User: A histidine, with a ring that can both pack and hydrogen-bond, sits in a helical patch on a hemerythrin-like domain-containing protein from Rhodobacterales. That protein is the target, and the binder is a nanobody.

Target sequence: MDDLDLKTRSGLPEALRVLLQDYPREAWEADPGFSGLVQFWLERHMMFRRLTEAMQTDAEAEMDGRLDREAMAPRLARMGNMLIEQLHGHHQIEDHHYFPVLSGLDQRLTRGFEILDRDHHAMDGLLDRFARSANGVLQGQTETGPFRDELLSFSGMLERHLHDEEDLIVPVILRHGAGGLG

Starting nanobody: QVQLVESGGGLVQAGDSLRLSCAASGRTSSISAMAWFRQAPGKEREFVAAINWKDGDTYYADSVRGRFTISKDNAKNTVNLRMNSLKSEDTAIYYCAAQVGPSYIIFPGHDFYGYWGQGTQVTVSS

In silico complex, binder last:
Amino acid sequence: MDDLDLKTRSGLPEALRVLLQDYPREAWEADPGFSGLVQFWLERHMMFRRLTEAMQTDAEAEMDGRLDREAMAPRLARMGNMLIEQLHGHHQIEDHHYFPVLSGLDQRLTRGFEILDRDHHAMDGLLDRFARSANGVLQGQTETGPFRDELLSFSGMLERHLHDEEDLIVPVILRHGAGGLG
Amino acid sequence: QVQLVESGGGLVQAGDSLRLSCAASGRTSSISAMAWFRQAPGKEREFVAAINWKDGDTYYADSVRGRFTISKDNAKNTVNLRMNSLKSEDTAIYYCAAQVGPSYIIFPGHDFYGYWGQGTQVTVSS
Repeated sequence: MDDLDLKTRSGLPEALRVLLQDYPREAWEADPGFSGLVQFWLERHMMFRRLTEAMQTDAEAEMDGRLDREAMAPRLARMGNMLIEQLHGHHQIEDHHYFPVLSGLDQRLTRGFEILDRDHHAMDGLLDRFARSANGVLQGQTETGPFRDELLSFSGMLERHLHDEEDLIVPVILRHGAGGLG
Repeated sequence: QVQLVESGGGLVQAGDSLRLSCAASGRTSSISAMAWFRQAPGKEREFVAAINWKDGDTYYADSVRGRFTISKDNAKNTVNLRMNSLKSEDTAIYYCAAQVGPSYIIFPGHDFYGYWGQGTQVTVSS
């Protein structure tokens, strides 16, 4: 079995993406089941992406001399803490409520939810590393460049996770409905 | 709920030292970070120092680095601020703050702390 850890995988195996043949990404918004929970879920994922992109933009601007560190610091603190709090809460709801229900809807996909659950466990360490790097910048102990590198590494792993999660959960919900998700 | 009570403020001379203490009570097992902030008359609250409750890592505002030391006492659920080489610009009301839940970032902005003490006055005369 290929190594499917968050750090190394390039995507979920084709066997775990079987429903995408019937529910390709470009058809999601037109699907009768797209409203409600799916829309909310994807909007939350976009928020996480926007927060990492905004912090990257600020870090690069500071490195280029277009943004003072004093101006960057409160923005980094606000956006970083929002990402940490909102992502953690999102994963808690998924782990305790959504994933148990969704994993029971199609036996072929059970392992996909196990992989995503492993991702959430890894996220505590990733968020801690991100937070320590951010605090290093705020304390003047780390240059912005090394922080930007840590942010890019975190953002890449987050994007891997979010993309794979979307590929797994959206087709399941469109096919089976959201009723059991309460 | 977490309740925070500061003590140790007072009037001192420039160059003196002072120790502030903050006792936490209630649901203290969920505390992830504690911090000190201060507010001079007519100014916004500003970050002074913070400590990560789990690993003890500390963070300081530039204006106090090297002069102030934050520390914790897990047995008493207290956080302390030892303030050395005090200056007149250190005059302020000092507030203890706590964050609960996951706290992978300790940052200077007060928006991140959900619980606050009543404050204790520190006055440094020249």

How do they meet?

Advisor: All structures and binding effects here are computed, and only experiments could confirm them. Numbering runs sequentially along each chain, not by an antibody scheme.

The binder's CDR3 loop lies across the helices, with P102 against that histidine, target H88, and Y104 against target L127 and D128. Binder Y59, Y60 and R65 gather around target Q139, while binder D55 and D57 form salt bridges with target R132. Each trial mutates the template, meaning the best design so far.

User: What does I106T do in CDR3?

Advisor: It is computed to be unfavorable. The backbone of I106 hydrogen-bonds to target N135, whereas the threonine variant has no reliable pose. Threonine could offer the same backbone bond, so the smaller, more polar side chain is the likely problem. The starting design remains the template.

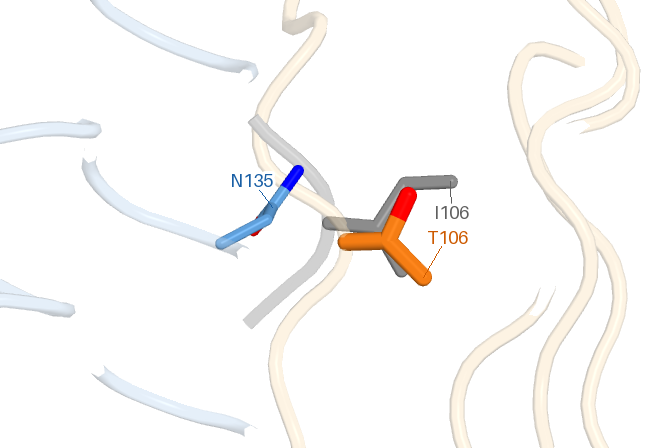
I106T near target N135, with the old side chain gray, the new one orange and target residues blue. Dashes in these pictures mark polar contacts in a single prediction; a bond that most other predictions lack is treated as absent in the text.

User: What about Y113A, further along CDR3?

Advisor: This variant is more likely to bind, by the model, and becomes the template. Neither tyrosine nor alanine keeps steady contact with the target, but the pose shifts and binder I106 gains packing against target F130. Removing the ring may let the loop settle differently.

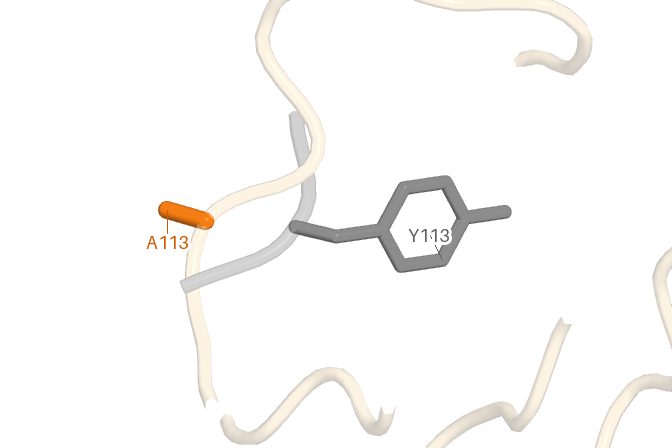
Y113A, with no target residue close enough to draw.

User: And S29F together with A33V, in CDR1?

Advisor: The pair is computed to be favorable, and both mutations are carried forward. Neither position holds a steady target contact before or after, and I106 loses its packing on target F130. The contacts don't explain the gain, and neither mutation can be credited alone.

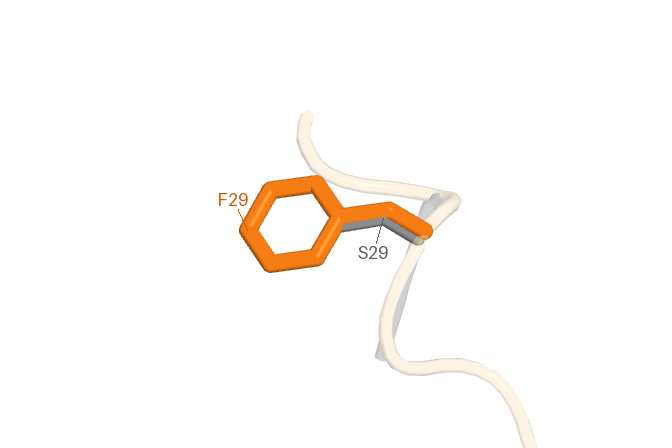
S29F, with the old binder laid onto the new pose and no target residue close enough to draw.

User: How does Y104E fare in CDR3?

Advisor: It is much less likely to bind, by the model, so Y104 stays. In the template, the tyrosine packs against target I84, D124, L127 and D128 and hydrogen-bonds to H88 and D124. With glutamate, no dependable pose emerges. The mutation removes a broad ring and would put negative charge beside the aspartates, either of which could be costly.

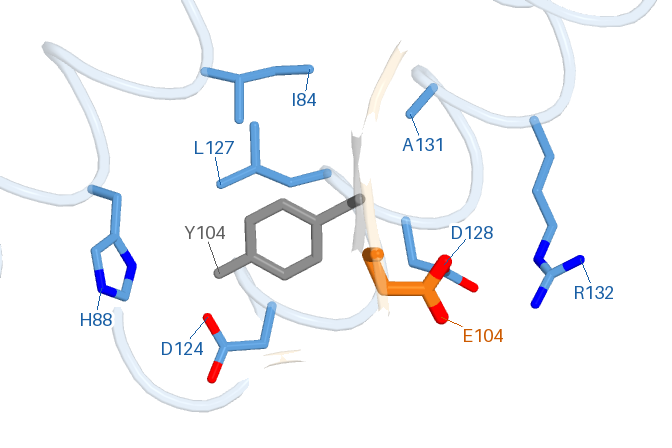
Y104E laid onto the earlier pose, among target I84, H88, D124, L127 and D128.

User: What happens with Q99H, near the start of CDR3?

Advisor: The mutation is computed to be favorable and joins the template. Neither glutamine nor histidine touches the target consistently. An effect on the loop's shape is possible, but the contacts give no explanation.

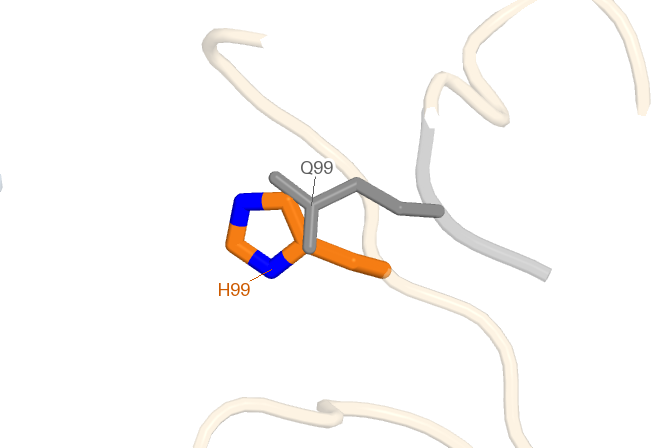
Q99H, with no target residue near enough to show.

User: And G109A, in the same loop?

Advisor: By the model, the alanine variant is more likely to bind, and it becomes the template. Both residues only graze target N81. Alanine allows fewer backbone conformations than glycine, so it may steady the loop.

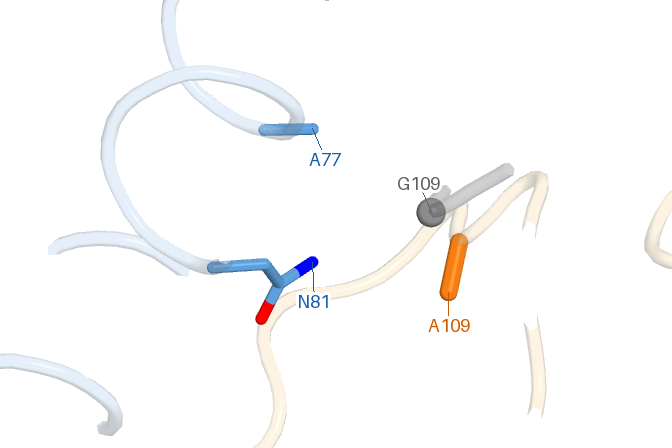
G109A beside target A77 and N81.

User: What does I106A do?

Advisor: It is computed to be strongly unfavorable, and the template keeps isoleucine. By now I106 nestles against target A77, G80, I84, A131 and A134, with its backbone hydrogen-bonded to N81. These small or nonpolar residues suit a hydrophobic side chain, and alanine is probably too short to fill the space between them.

A106 has only a backbone bond to target N135, and the pose shifts. Binder S103 gains contacts with target I84 and D128, and Y104 with N81, but R65 lets go of target Q139 and Y104 loses its bond to H88.

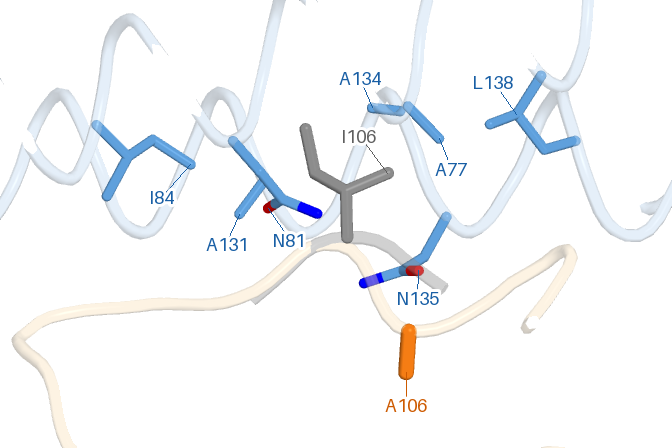
I106A among target A77, N81, I84, A131, A134 and N135.

User: What about P102N in CDR3?

Advisor: The computed effect is about neutral, so the template is unchanged. Proline rests against target H88, while asparagine merely brushes it, and binder Y104 loses its hydrogen bond to H88. Neither that bond nor the proline ring appears essential.

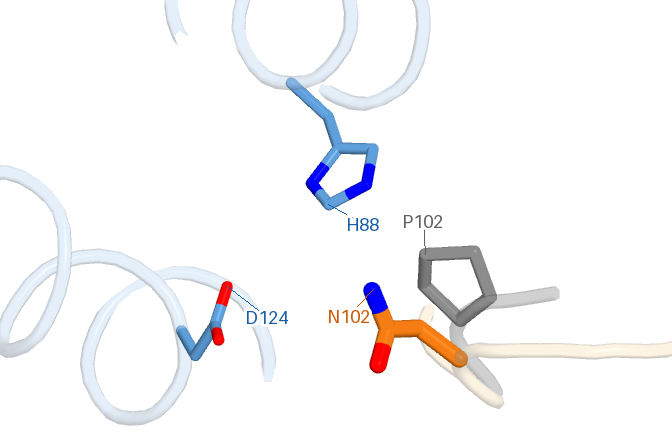
P102N near target H88 and D124.

User: And P102H?

Advisor: This mutation is computed to be favorable and is carried forward. Histidine preserves the packing on target H88 and adds a hydrogen bond to target E85, although binder Y104 loses its bonds to H88 and D124. A ring that can both pack and donate a hydrogen bond to a carboxylate may supply what proline and asparagine do not.

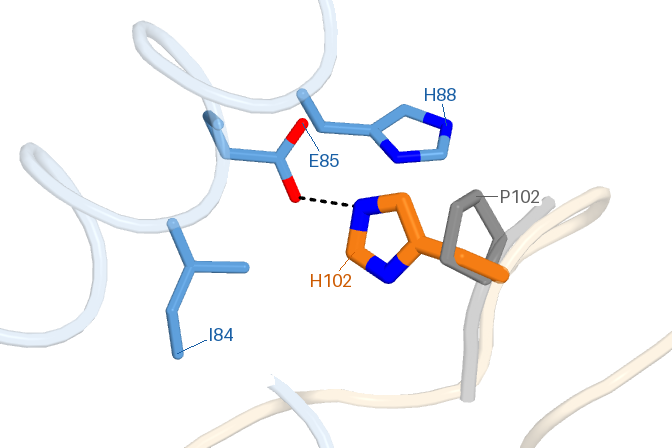
P102H beside target I84, E85 and H88.

User: How does I106Y fare?

Advisor: The model makes it far less likely to bind, and it is dropped. Isoleucine fits against the patch around target G80 and A131, but tyrosine yields no trustworthy pose. Its long, rigid ring is probably too bulky there.

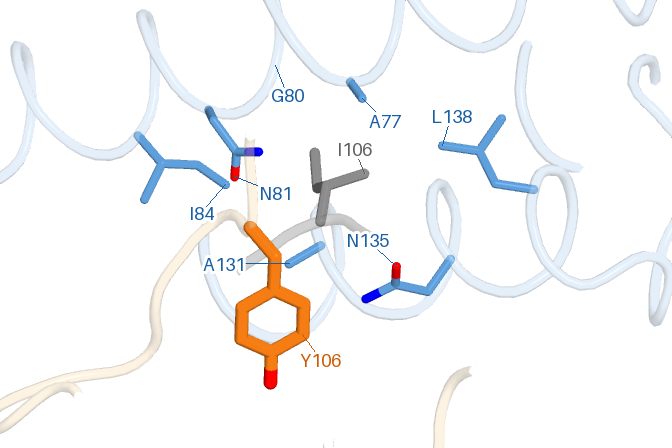
I106Y laid onto the earlier pose, near target A77, G80, N81, I84 and A131.

User: What about Y104A combined with I106K?

Advisor: Together they are computed to be highly unfavorable, and neither is kept. Y104 covers target I84, D124, L127 and D128, and I106 fills the neighboring nonpolar patch, whereas the double mutant finds no convincing pose. Losing the ring and placing a charge among nonpolar residues are both plausible causes, which this trial cannot separate.

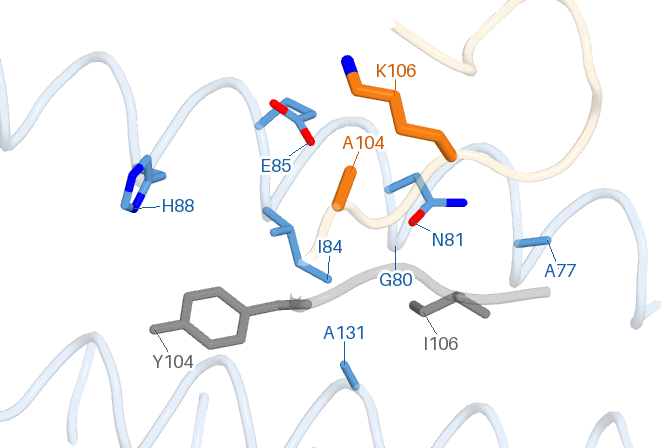
I106K and Y104A laid onto the earlier pose, near target G80, N81, I84, H88 and A131.

User: What does I106V do?

Advisor: Valine leaves the design much less likely to bind, by the model, so I106 stays. The packing on target A77, G80, I84, A131 and A134 disappears, and a backbone bond to N135 replaces the one to N81, as with alanine. Valine is only a carbon smaller than isoleucine, which suggests that reach matters as well as hydrophobicity.

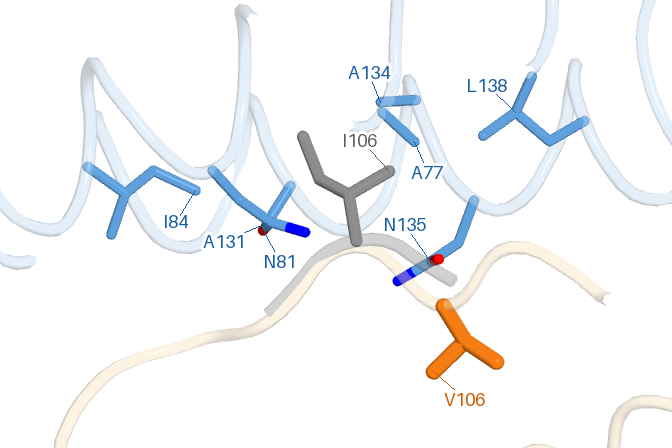
I106V among target A77, N81, I84, A131, A134 and N135.

User: And Y59F, in CDR2?

Advisor: The predicted chance of binding is essentially unchanged, and the template retains tyrosine. Phenylalanine lies against target N135 and Q139 just as tyrosine does, so the hydroxyl seems to contribute little.

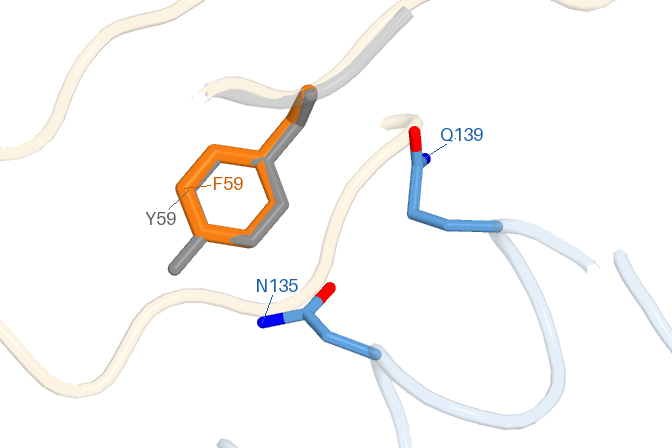
Y59F beside target N135 and Q139.

User: What happens with I106H?

Advisor: It is computed to be very unfavorable and is not adopted. In place of isoleucine's packing and its backbone bond to target N81, the model finds no settled pose. A flat, polar ring probably matches this nonpolar patch in neither shape nor chemistry.

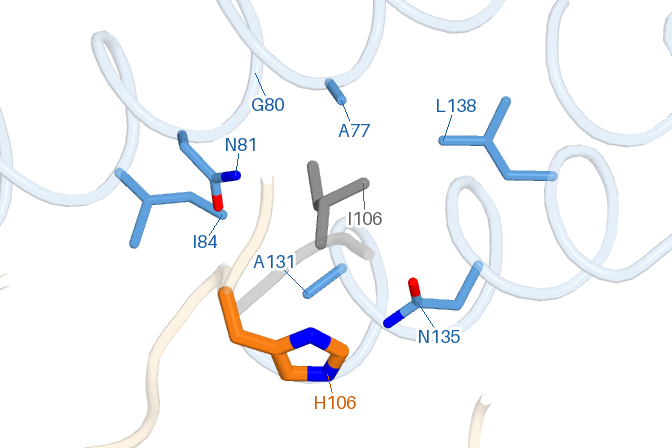
I106H laid onto the earlier pose, near target A77, G80, N81, I84 and A131.

User: How about Y59T?

Advisor: The threonine variant is less likely to bind, by the model, so Y59 remains. T59 still packs against target Q139 but no longer against N135. The short side chain apparently cannot span both amides as an aromatic ring does.

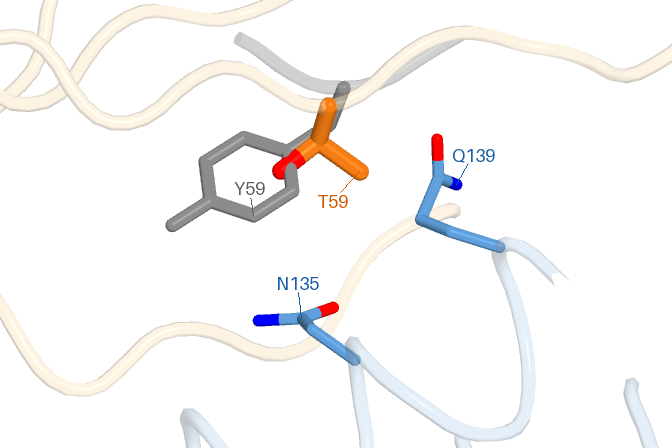
Y59T near target N135 and Q139.

User: And Y59R?

Advisor: Arginine is computed to be strongly unfavorable, leaving the template as it is. It packs against target N135 and Q139 as tyrosine does, so the contacts don't account for the drop. Given the phenylalanine and threonine results, this spot may prefer a rigid, uncharged ring to a flexible, charged chain.

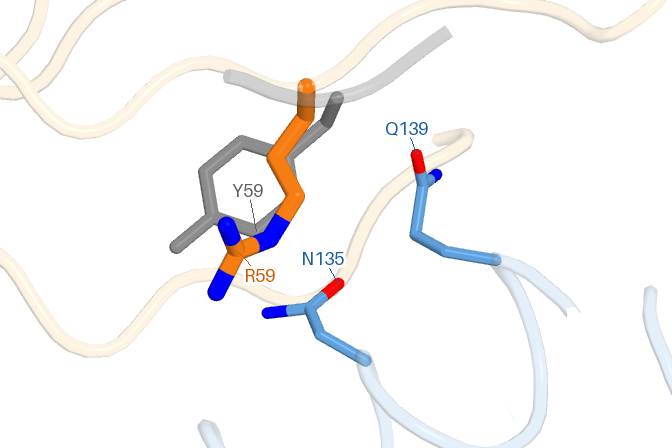
Y59R alongside target N135 and Q139.

User: What does P108I do in CDR3?

Advisor: By the model, it makes the design far less likely to bind, and proline is retained. P108 rests on target L138, while isoleucine packs against target P74 and A77 instead. Binder R65 gains contact with target Q141 and F107 with N135, but Y59 loses its packing on N135, and Y60 and R65 lose their hydrogen bonds to Q139. Proline may hold a turn that lets CDR3 and the framework engage together.

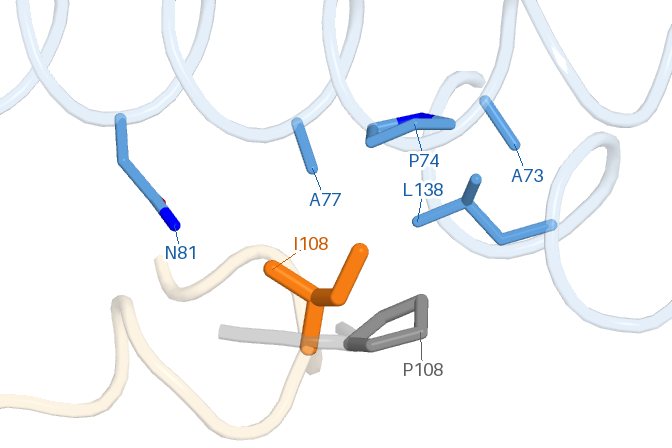
P108I near target P74, A77, N81 and L138.

User: Which design comes out best overall?

Advisor: It is the template carrying S29F, A33V, Q99H, P102H, G109A and Y113A. It is far more likely to bind than the starting design, by the model, and its interface is predicted with confidence.

Final nanobody: QVQLVESGGGLVQAGDSLRLSCAASGRTFSISVMAWFRQAPGKEREFVAAINWKDGDTYYADSVRGRFTISKDNAKNTVNLRMNSLKSEDTAIYYCAAHVGHSYIIFPAHDFAGYWGQGTQVTVSS

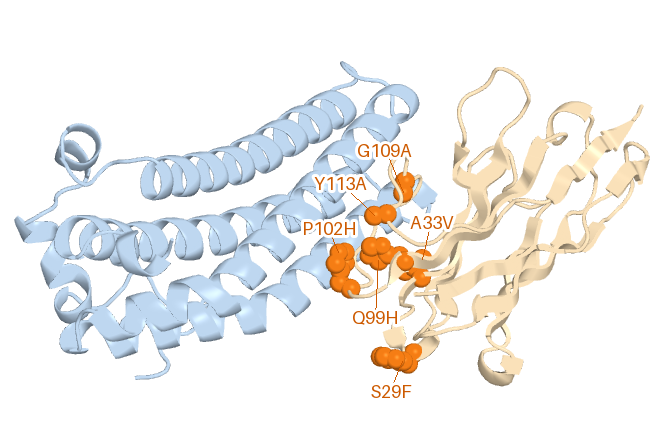
The final complex, with the target pale blue, the binder pale orange and the side chains that differ from the start as orange spheres.

User: So what does this target want from a binder?

Advisor: The predictions favor a CDR3 that lays hydrophobic side chains across the helices. Binder position 106 wants isoleucine against target A77, G80, I84, A131 and A134, and every smaller, bulkier or more polar replacement tried fares worse. Position 104 favors tyrosine over target I84, D124, L127 and D128. Histidine at 102 reaches target E85 and H88, and proline at 108 rests on target L138.

Around target N135 and Q139, the predictions favor an aromatic ring at binder position 59, either tyrosine or phenylalanine. The backbones of binder I105 and F107 hydrogen-bond to N135, while the Y60 backbone and R65 hold Q139. Positions with little or no target contact also matter, with H99, A109, A113 and the F29 and V33 pair all favored.

The predictions argue against glutamate at 104, threonine or arginine at 59, isoleucine at 108, and even a change as modest as valine at 106.